Engineer: The target is a DUF4878 domain-containing protein from Bacteroidales: MANYATNIFHARTENKTDLDKIEAFLDDTFSEFTNRYGDSVDAEFSSRWVYPEEEIKKLVESLEDKDKVYIKILTYEFEDEYVSFRIFSQGEWKVKLVTE

The starting nanobody, numbered sequentially, is: EVQLVESGGGLVEAGGSLRLSCVASGLTIGNAAMAWFRQVPGQEREFVSHIHWRSGRTYYADSVKGRFTISRDNAKNAMYLQMNELKPDDTAVYYCAALDLRRVLSDVSGIKFFWGQGTQVTVSS

Here is the predicted structure of the unmutated complex.
Amino acid sequence: MANYATNIFHARTENKTDLDKIEAFLDDTFSEFTNRYGDSVDAEFSSRWVYPEEEIKKLVESLEDKDKVYIKILTYEFEDEYVSFRIFSQGEWKVKLVTE
Amino acid sequence: EVQLVESGGGLVEAGGSLRLSCVASGLTIGNAAMAWFRQVPGQEREFVSHIHWRSGRTYYADSVKGRFTISRDNAKNAMYLQMNELKPDDTAVYYCAALDLRRVLSDVSGIKFFWGQGTQVTVSS
Repeated sequence: MANYATNIFHARTENKTDLDKIEAFLDDTFSEFTNRYGDSVDAEFSSRWVYPEEEIKKLVESLEDKDKVYIKILTYEFEDEYVSFRIFSQGEWKVKLVTE
Repeated sequence: EVQLVESGGGLVEAGGSLRLSCVASGLTIGNAAMAWFRQVPGQEREFVSHIHWRSGRTYYADSVKGRFTISRDNAKNAMYLQMNELKPDDTAVYYCAALDLRRVLSDVSGIKFFWGQGTQVTVSS
């Protein structure tokens, strides 16, 4: 039985290049659903077991203007009652909640 | 407070159909991730189906793909599992589960998973 977590992703930035990078990353690697509107991208995708920390770290490191990017990610998995909630703003991760 | 109440279980012959319902109170299902699990006594709970929070995309365990359909009705605050082509191996107690995502997205602590009491499905050969 595969154990997959669901990720609910939101990002916003005025930097069009960074928004393009975010959308491309999600489409190429993770996303089962991606919707871009204005300066924002929403996505829903699966990851194995938990929050996909290394993949998201790589995305953030690729951005031109990290200080102006807002990212919010909710990760959940019912079987183990796992939740992770993270916000990236002003160049740093400001909110983190992890169960277990 | 939050309650999830399953119904629609029963005894059915192999090849038959049942429709399970999960009615929620104390939370709005349109703001929640919702899932069905099942359990045979003495075994771990088994994932059956999941419906994504905002998109409404659906996912199924391989053992039920093509036979089961998850859906929701926000107006009735209910989630459903239509079970077709039932097999003896589908015999189990079926549970609905929810995670209220509105509070998490607003940075409120106190995240909780909610589980119903279950409804028995028995498939005879």

Analyst: All structures and binding changes here come from computational prediction, not measurement.

Engineer: The first trial changes the binder's R to I at position 57, D to E at 107 and F to I at 113. What happens?

Analyst: In CDR2, R57 lies against target E32 and F33, hydrogen bonding to the E32 backbone. In CDR3, D107 grazes target F85, while F113 covers F78, E81, Y82 and V83. The variant underperforms in silico. I57 retains only packing against E32, E107 makes no stable contact, and I113 loses Y82 and V83. Reduced coverage probably hurts, though no mutation is isolated.

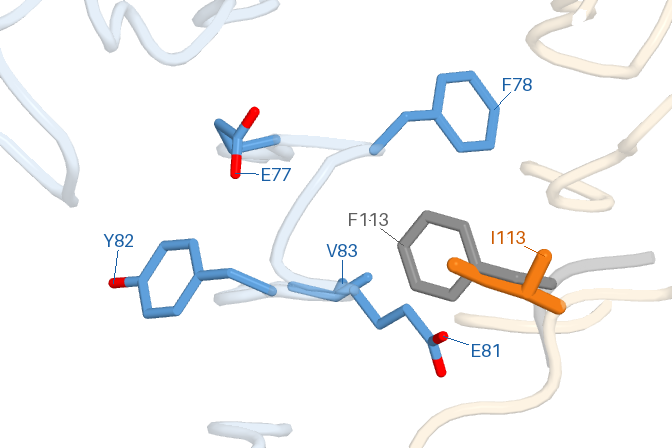
F to I at 113 beside target F78, E81, Y82 and V83, with the old side chain gray, the new orange and the target blue. Throughout, dashed lines are the polar contacts of just the one model drawn; the text follows the consensus of the predictions, so the two can differ.

Engineer: What about L to Y at 99, L to I at 105 and I to E at 111?

Analyst: These CDR3 residues make hydrophobic contacts with the target: L99 with Y76, F78 and V83, L105 with F85, and I111 with V83 and L97. Computed binding goes down sharply. No reliable pose emerges, so crowding by tyrosine or burial of glutamate's charge are only possible explanations.

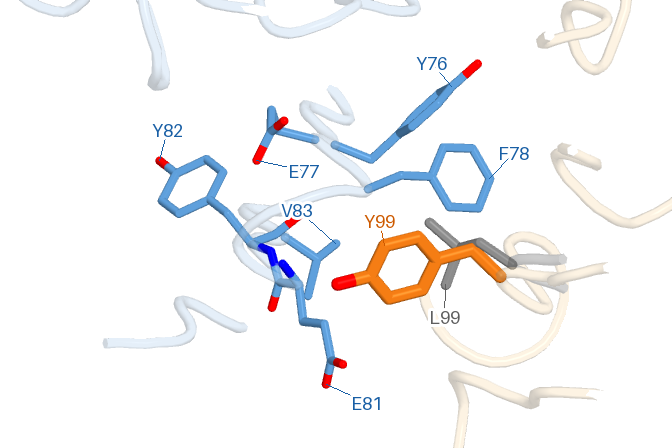
L to Y at 99, with target Y76, F78 and V83.

Engineer: And A to G at 33 alone?

Analyst: This CDR1 alanine rests against target Y76 and F78. Glycine outperforms it in silico and becomes the baseline. It hardly reaches either ring, but binder F47 gains target M1, R54 gains D42, and the W53 backbone hydrogen bonds to E44, while some other contacts disappear. Removing the methyl may let the binder settle differently.

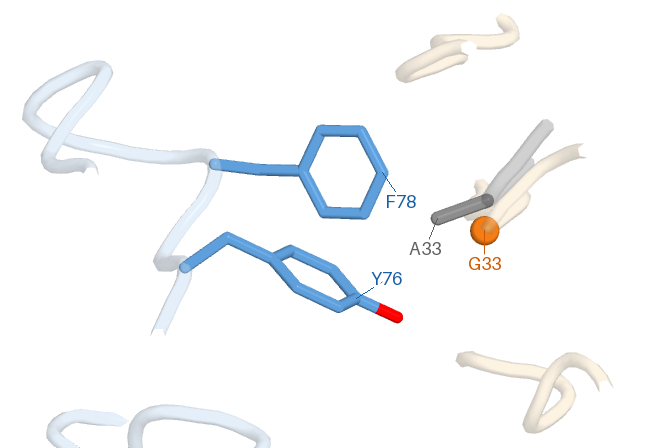
A to G at 33, with target Y76 and F78.

Engineer: Next come A to S at 98, L to I at 99 and L to Y at 101.

Analyst: In CDR3, A98 brushes target F78, L99 meets Y76 and F78, and L101 meets I8 and Y76. Computed binding goes down. The replacements keep those partners and Y101 adds L74, but binder F47 and Y59 lose target M1. The local contacts don't explain the decline.

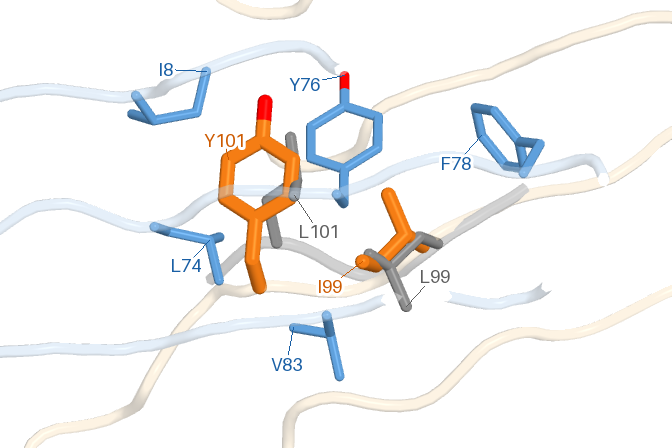
L to Y at 101 and L to I at 99, with target I8, L74, Y76 and F78.

Engineer: How do H to M at 50, V to S at 104 and I to V at 111 fare?

Analyst: H50, in CDR2, touches target T6 and hydrogen bonds to Y76. V104 contacts L74, and I111 contacts V83 and L97. Computed binding goes up, and all three enter the baseline. M50 lies against F78 instead, S104 makes little contact, and V111 keeps both partners. New hydrogen bonds from binder H52 and S55 to target E32 may contribute, but no single mutation earns the credit.

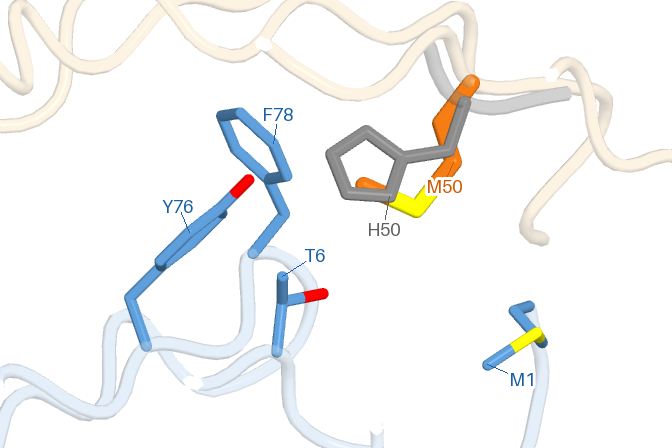
H to M at 50, with target T6, Y76 and F78.

Engineer: Now Y to H at 59, A to V at 97 and F to S at 113?

Analyst: Y59, in CDR2, touches target M1 and hydrogen bonds to E32. A97, in CDR3, abuts F78, and F113 spans E77, F78 and E81 through V83. The variant badly underperforms in silico. Its placement is too uncertain to read contacts, though a small, polar serine is unlikely to replace that broad ring.

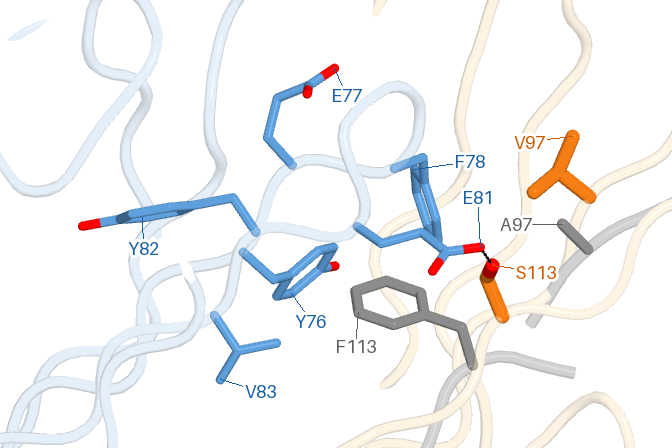
F to S at 113 and A to V at 97, with target F78, E81, Y82 and V83.

Engineer: Suppose we take G to A at 33, R to K at 57 and S to I at 104.

Analyst: G33 barely reaches target Y76 and F78, R57 leans on E32, and S104 skims L74 and F85. Computed binding goes down steeply. A33 meets both rings again, K57 keeps E32, and I104 contacts L74. However, binder H52 and W53 lose their hydrogen bonds to target E32 and E44, respectively. That fits the earlier preference for glycine, although the other mutations could contribute.

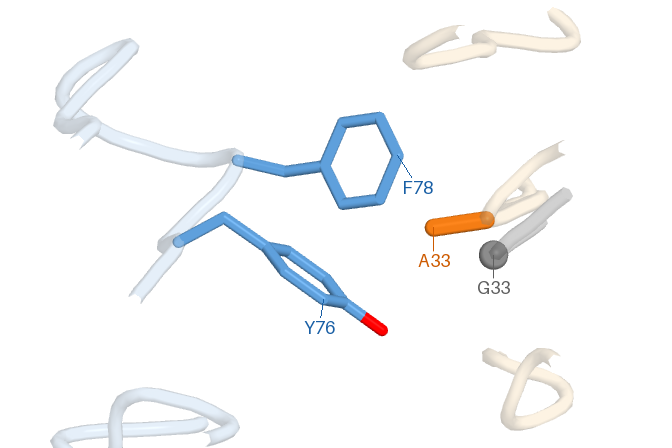
G to A at 33, with target Y76 and F78.

Engineer: What does Y to F at 59 do?

Analyst: It removes the hydroxyl from a residue that contacts target M1 and hydrogen bonds to E32. Computed binding is essentially unchanged, and the baseline keeps tyrosine. F59 only brushes E32 and S46, suggesting those original contacts are dispensable.

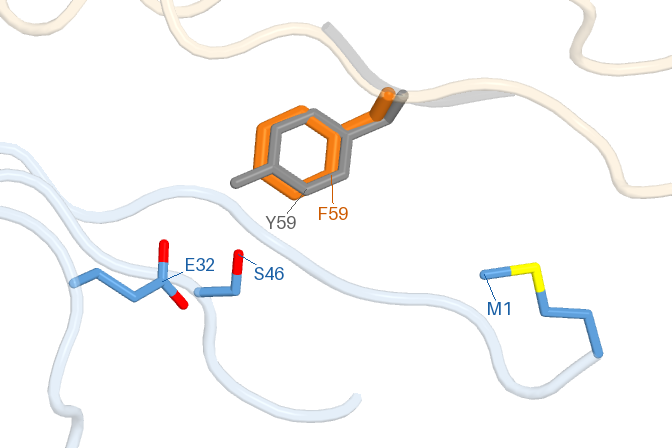
Y to F at 59, with target M1, E32 and S46.

Engineer: And V to D at 108?

Analyst: This CDR3 valine sits against target F85, K96 and L97. Aspartate underperforms in silico. It holds no lasting contact, even with the lysine, probably because a carboxylate prefers water to this largely nonpolar patch.

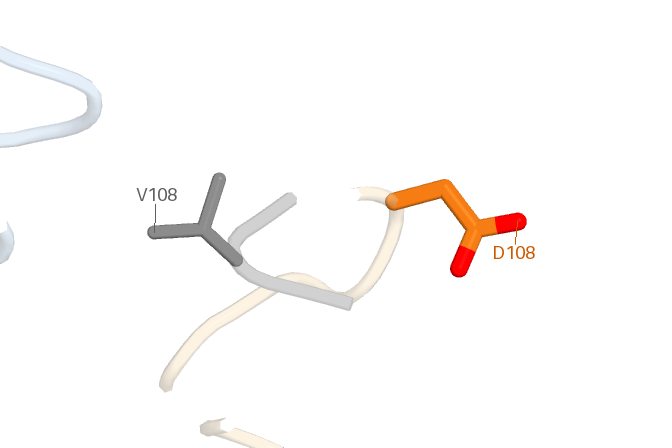
V to D at 108, with the old binder overlaid on the new pose and no target residue close enough to draw.

Engineer: What about M to K at 50, S to H at 55 and A to M at 97?

Analyst: M50 and A97 both touch target F78, while S55, in CDR2, hydrogen bonds to E32 and E44. Computed binding goes down substantially. K50 keeps F78, M97 adds E81, and binder R45 gains a salt bridge to E81, but H55 loses serine's hydrogen bonds. That loss, or a charge against F78, could outweigh the gains.

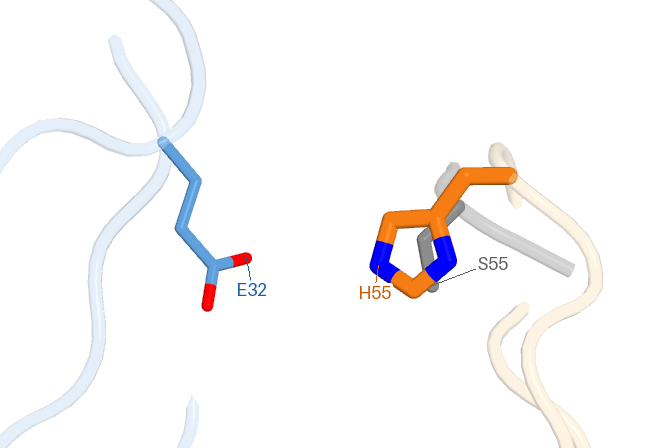
S to H at 55 near target E32, with the old binder overlaid on the new pose.

Engineer: Then F to V at 113 by itself?

Analyst: The ring covers target E77, F78, E81, Y82 and V83. Valine underperforms by a wide margin in silico. It reaches only F78 and E81. With the mutation isolated, hydrophobicity alone appears insufficient: this site seems to need phenylalanine's breadth.

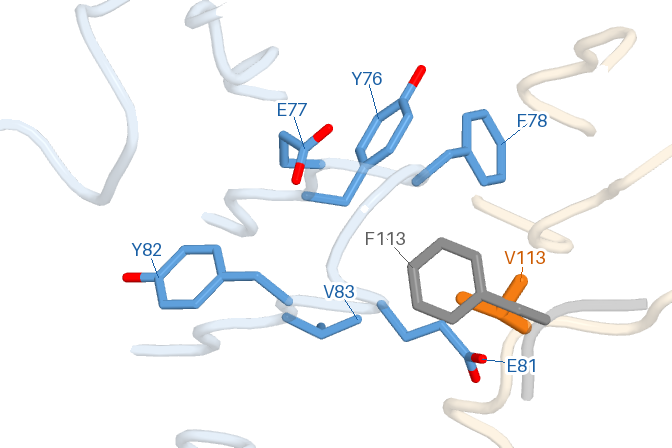
F to V at 113, with target E77, F78, E81, Y82 and V83.

Engineer: How about H to F at 52, R to S at 54 and S to I at 104?

Analyst: In CDR2, H52 hydrogen bonds to target T6 and E32. R54 touches F33, forms a salt bridge with D42 and bonds to E44 through its backbone. S104 grazes L74 and F85. Computed binding goes far down. There is no dependable pose, but phenylalanine's inability to make histidine's hydrogen bonds is one plausible cause.

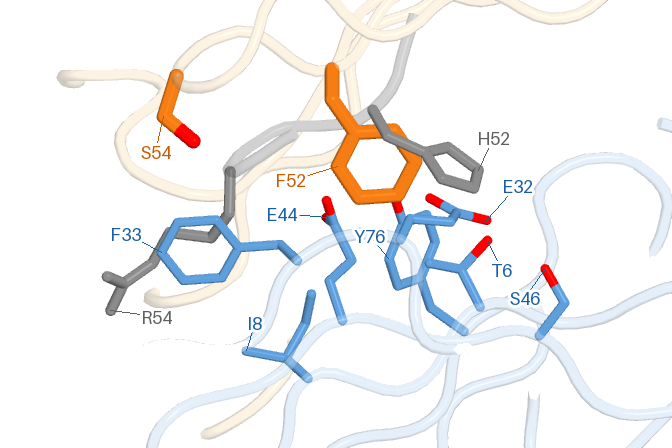
H to F at 52 and R to S at 54, overlaid on the earlier pose, with target T6, E32, F33 and E44.

Engineer: And R to S at 54 with V to E at 111 and F to Q at 113?

Analyst: R54 meets target F33, D42 and E44, V111 meets V83 and L97, and F113 covers the patch around F78. In silico, this underperforms severely. The complex cannot be placed confidently. Making both hydrophobic CDR3 residues polar probably contributes.

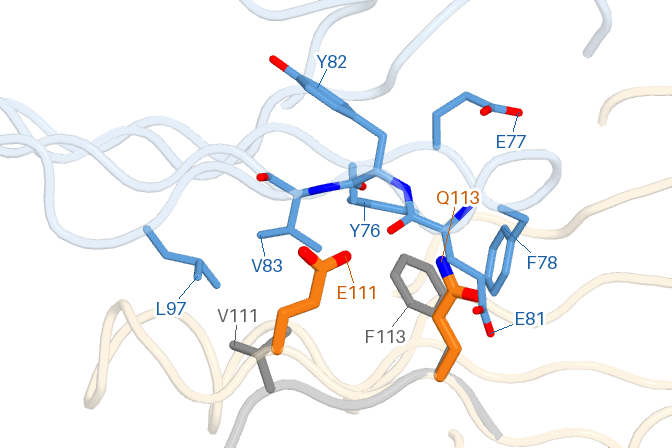
F to Q at 113 and V to E at 111, with target F78, Y82, V83 and L97.

Engineer: Next are G to R at 33, R to K at 54 and Y to E at 59.

Analyst: G33 sits near target Y76 and F78, R54 pairs with D42, and Y59 bonds to E32. Computed binding goes down heavily. No trustworthy pose results. Arginine may not fit where even alanine is disfavored, and E59 could repel target E32.

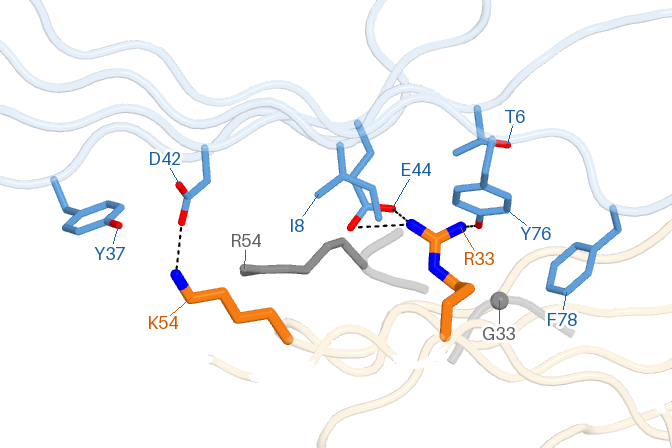
G to R at 33 and R to K at 54, with target D42, E44, Y76 and F78.

Engineer: What happens with R to F at 54, Y to Q at 59 and L to I at 99?

Analyst: R54 contacts target F33, D42 and E44, Y59 contacts M1 and E32, and L99 contacts Y76 and F78. The combination underperforms in silico. F54 spreads across I8, F33 and D42 through E44, Q59 hydrogen bonds to S46, and I99 keeps its partners. Binder H52 and S55 lose hydrogen bonds, though, perhaps offsetting the extra packing.

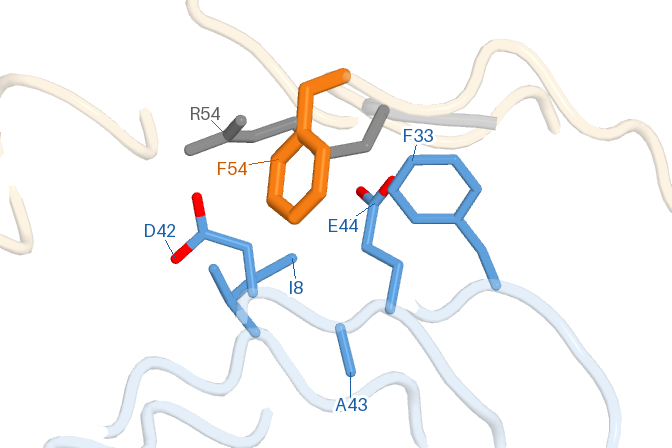
R to F at 54, with target I8, F33, D42, A43 and E44.

Engineer: And M to H at 50, R to L at 54 and V to P at 108?

Analyst: M50 touches target F78, R54 meets F33, D42 and E44, and V108 meets F85, K96 and L97. Together the mutations outperform the baseline in silico and are kept. H50 retains F78 and regains T6 and the Y76 hydrogen bond. L54 loses the salt bridge but keeps F33 and the backbone bond to E44, while P108 keeps only F85. Histidine's contacts may drive the gain, but that isn't isolated.

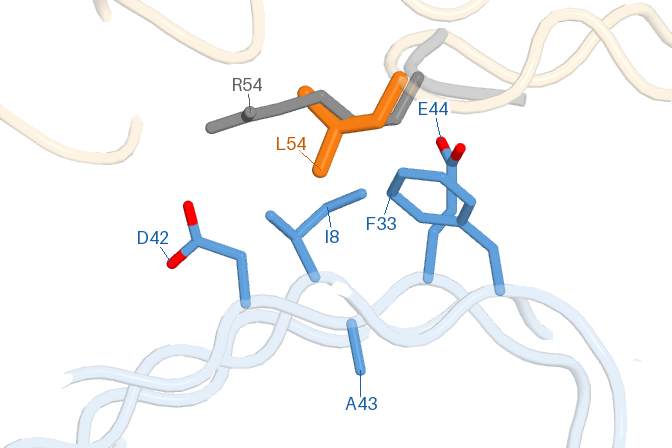
R to L at 54, with target F33, D42 and E44.

Engineer: Which design is best overall?

Analyst: That one, with computed binding far above the start and a confidently predicted interface. It carries G33, L54, S104, P108 and V111, with H50 restored.

Its sequence is: EVQLVESGGGLVEAGGSLRLSCVASGLTIGNAGMAWFRQVPGQEREFVSHIHWLSGRTYYADSVKGRFTISRDNAKNAMYLQMNELKPDDTAVYYCAALDLRRSLSDPSGVKFFWGQGTQVTVSS

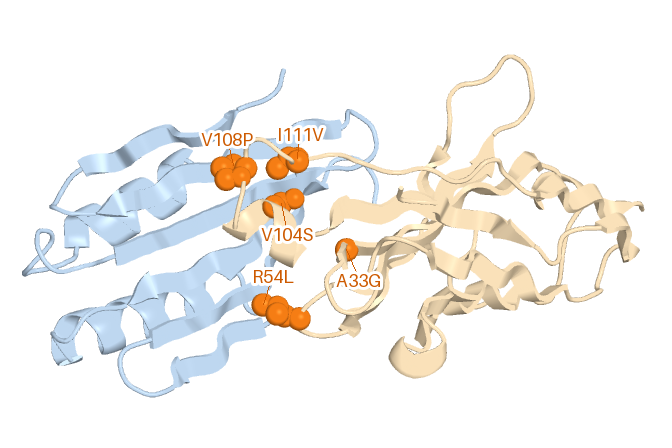
The final complex, with the target pale blue, the binder pale orange and side chains differing from the start as orange spheres.

Engineer: So what does this target want from a binder?

Analyst: The predictions favor nonpolar cover around target Y76, F78 and V83, especially the broad ring of binder F113, supported by F37, A97, L99 and L101. Binder L105, P108 and V111 extend that cover over target F85 and L97. Glycine at binder position 33 seems to leave useful room.

In CDR2, they favor hydrogen-bonding side chains, with H50 facing target Y76, H52 facing T6 and S55 facing E44, alongside backbone bonds to E44. The salt bridge from binder position 54 and the hydroxyl at 59 appear optional.

They argue against shrinking 113 or putting aspartate at 108. Less certainly, because those mutations come in groups, they also disfavor glutamate at 111 and bulky replacements at 33 or 55.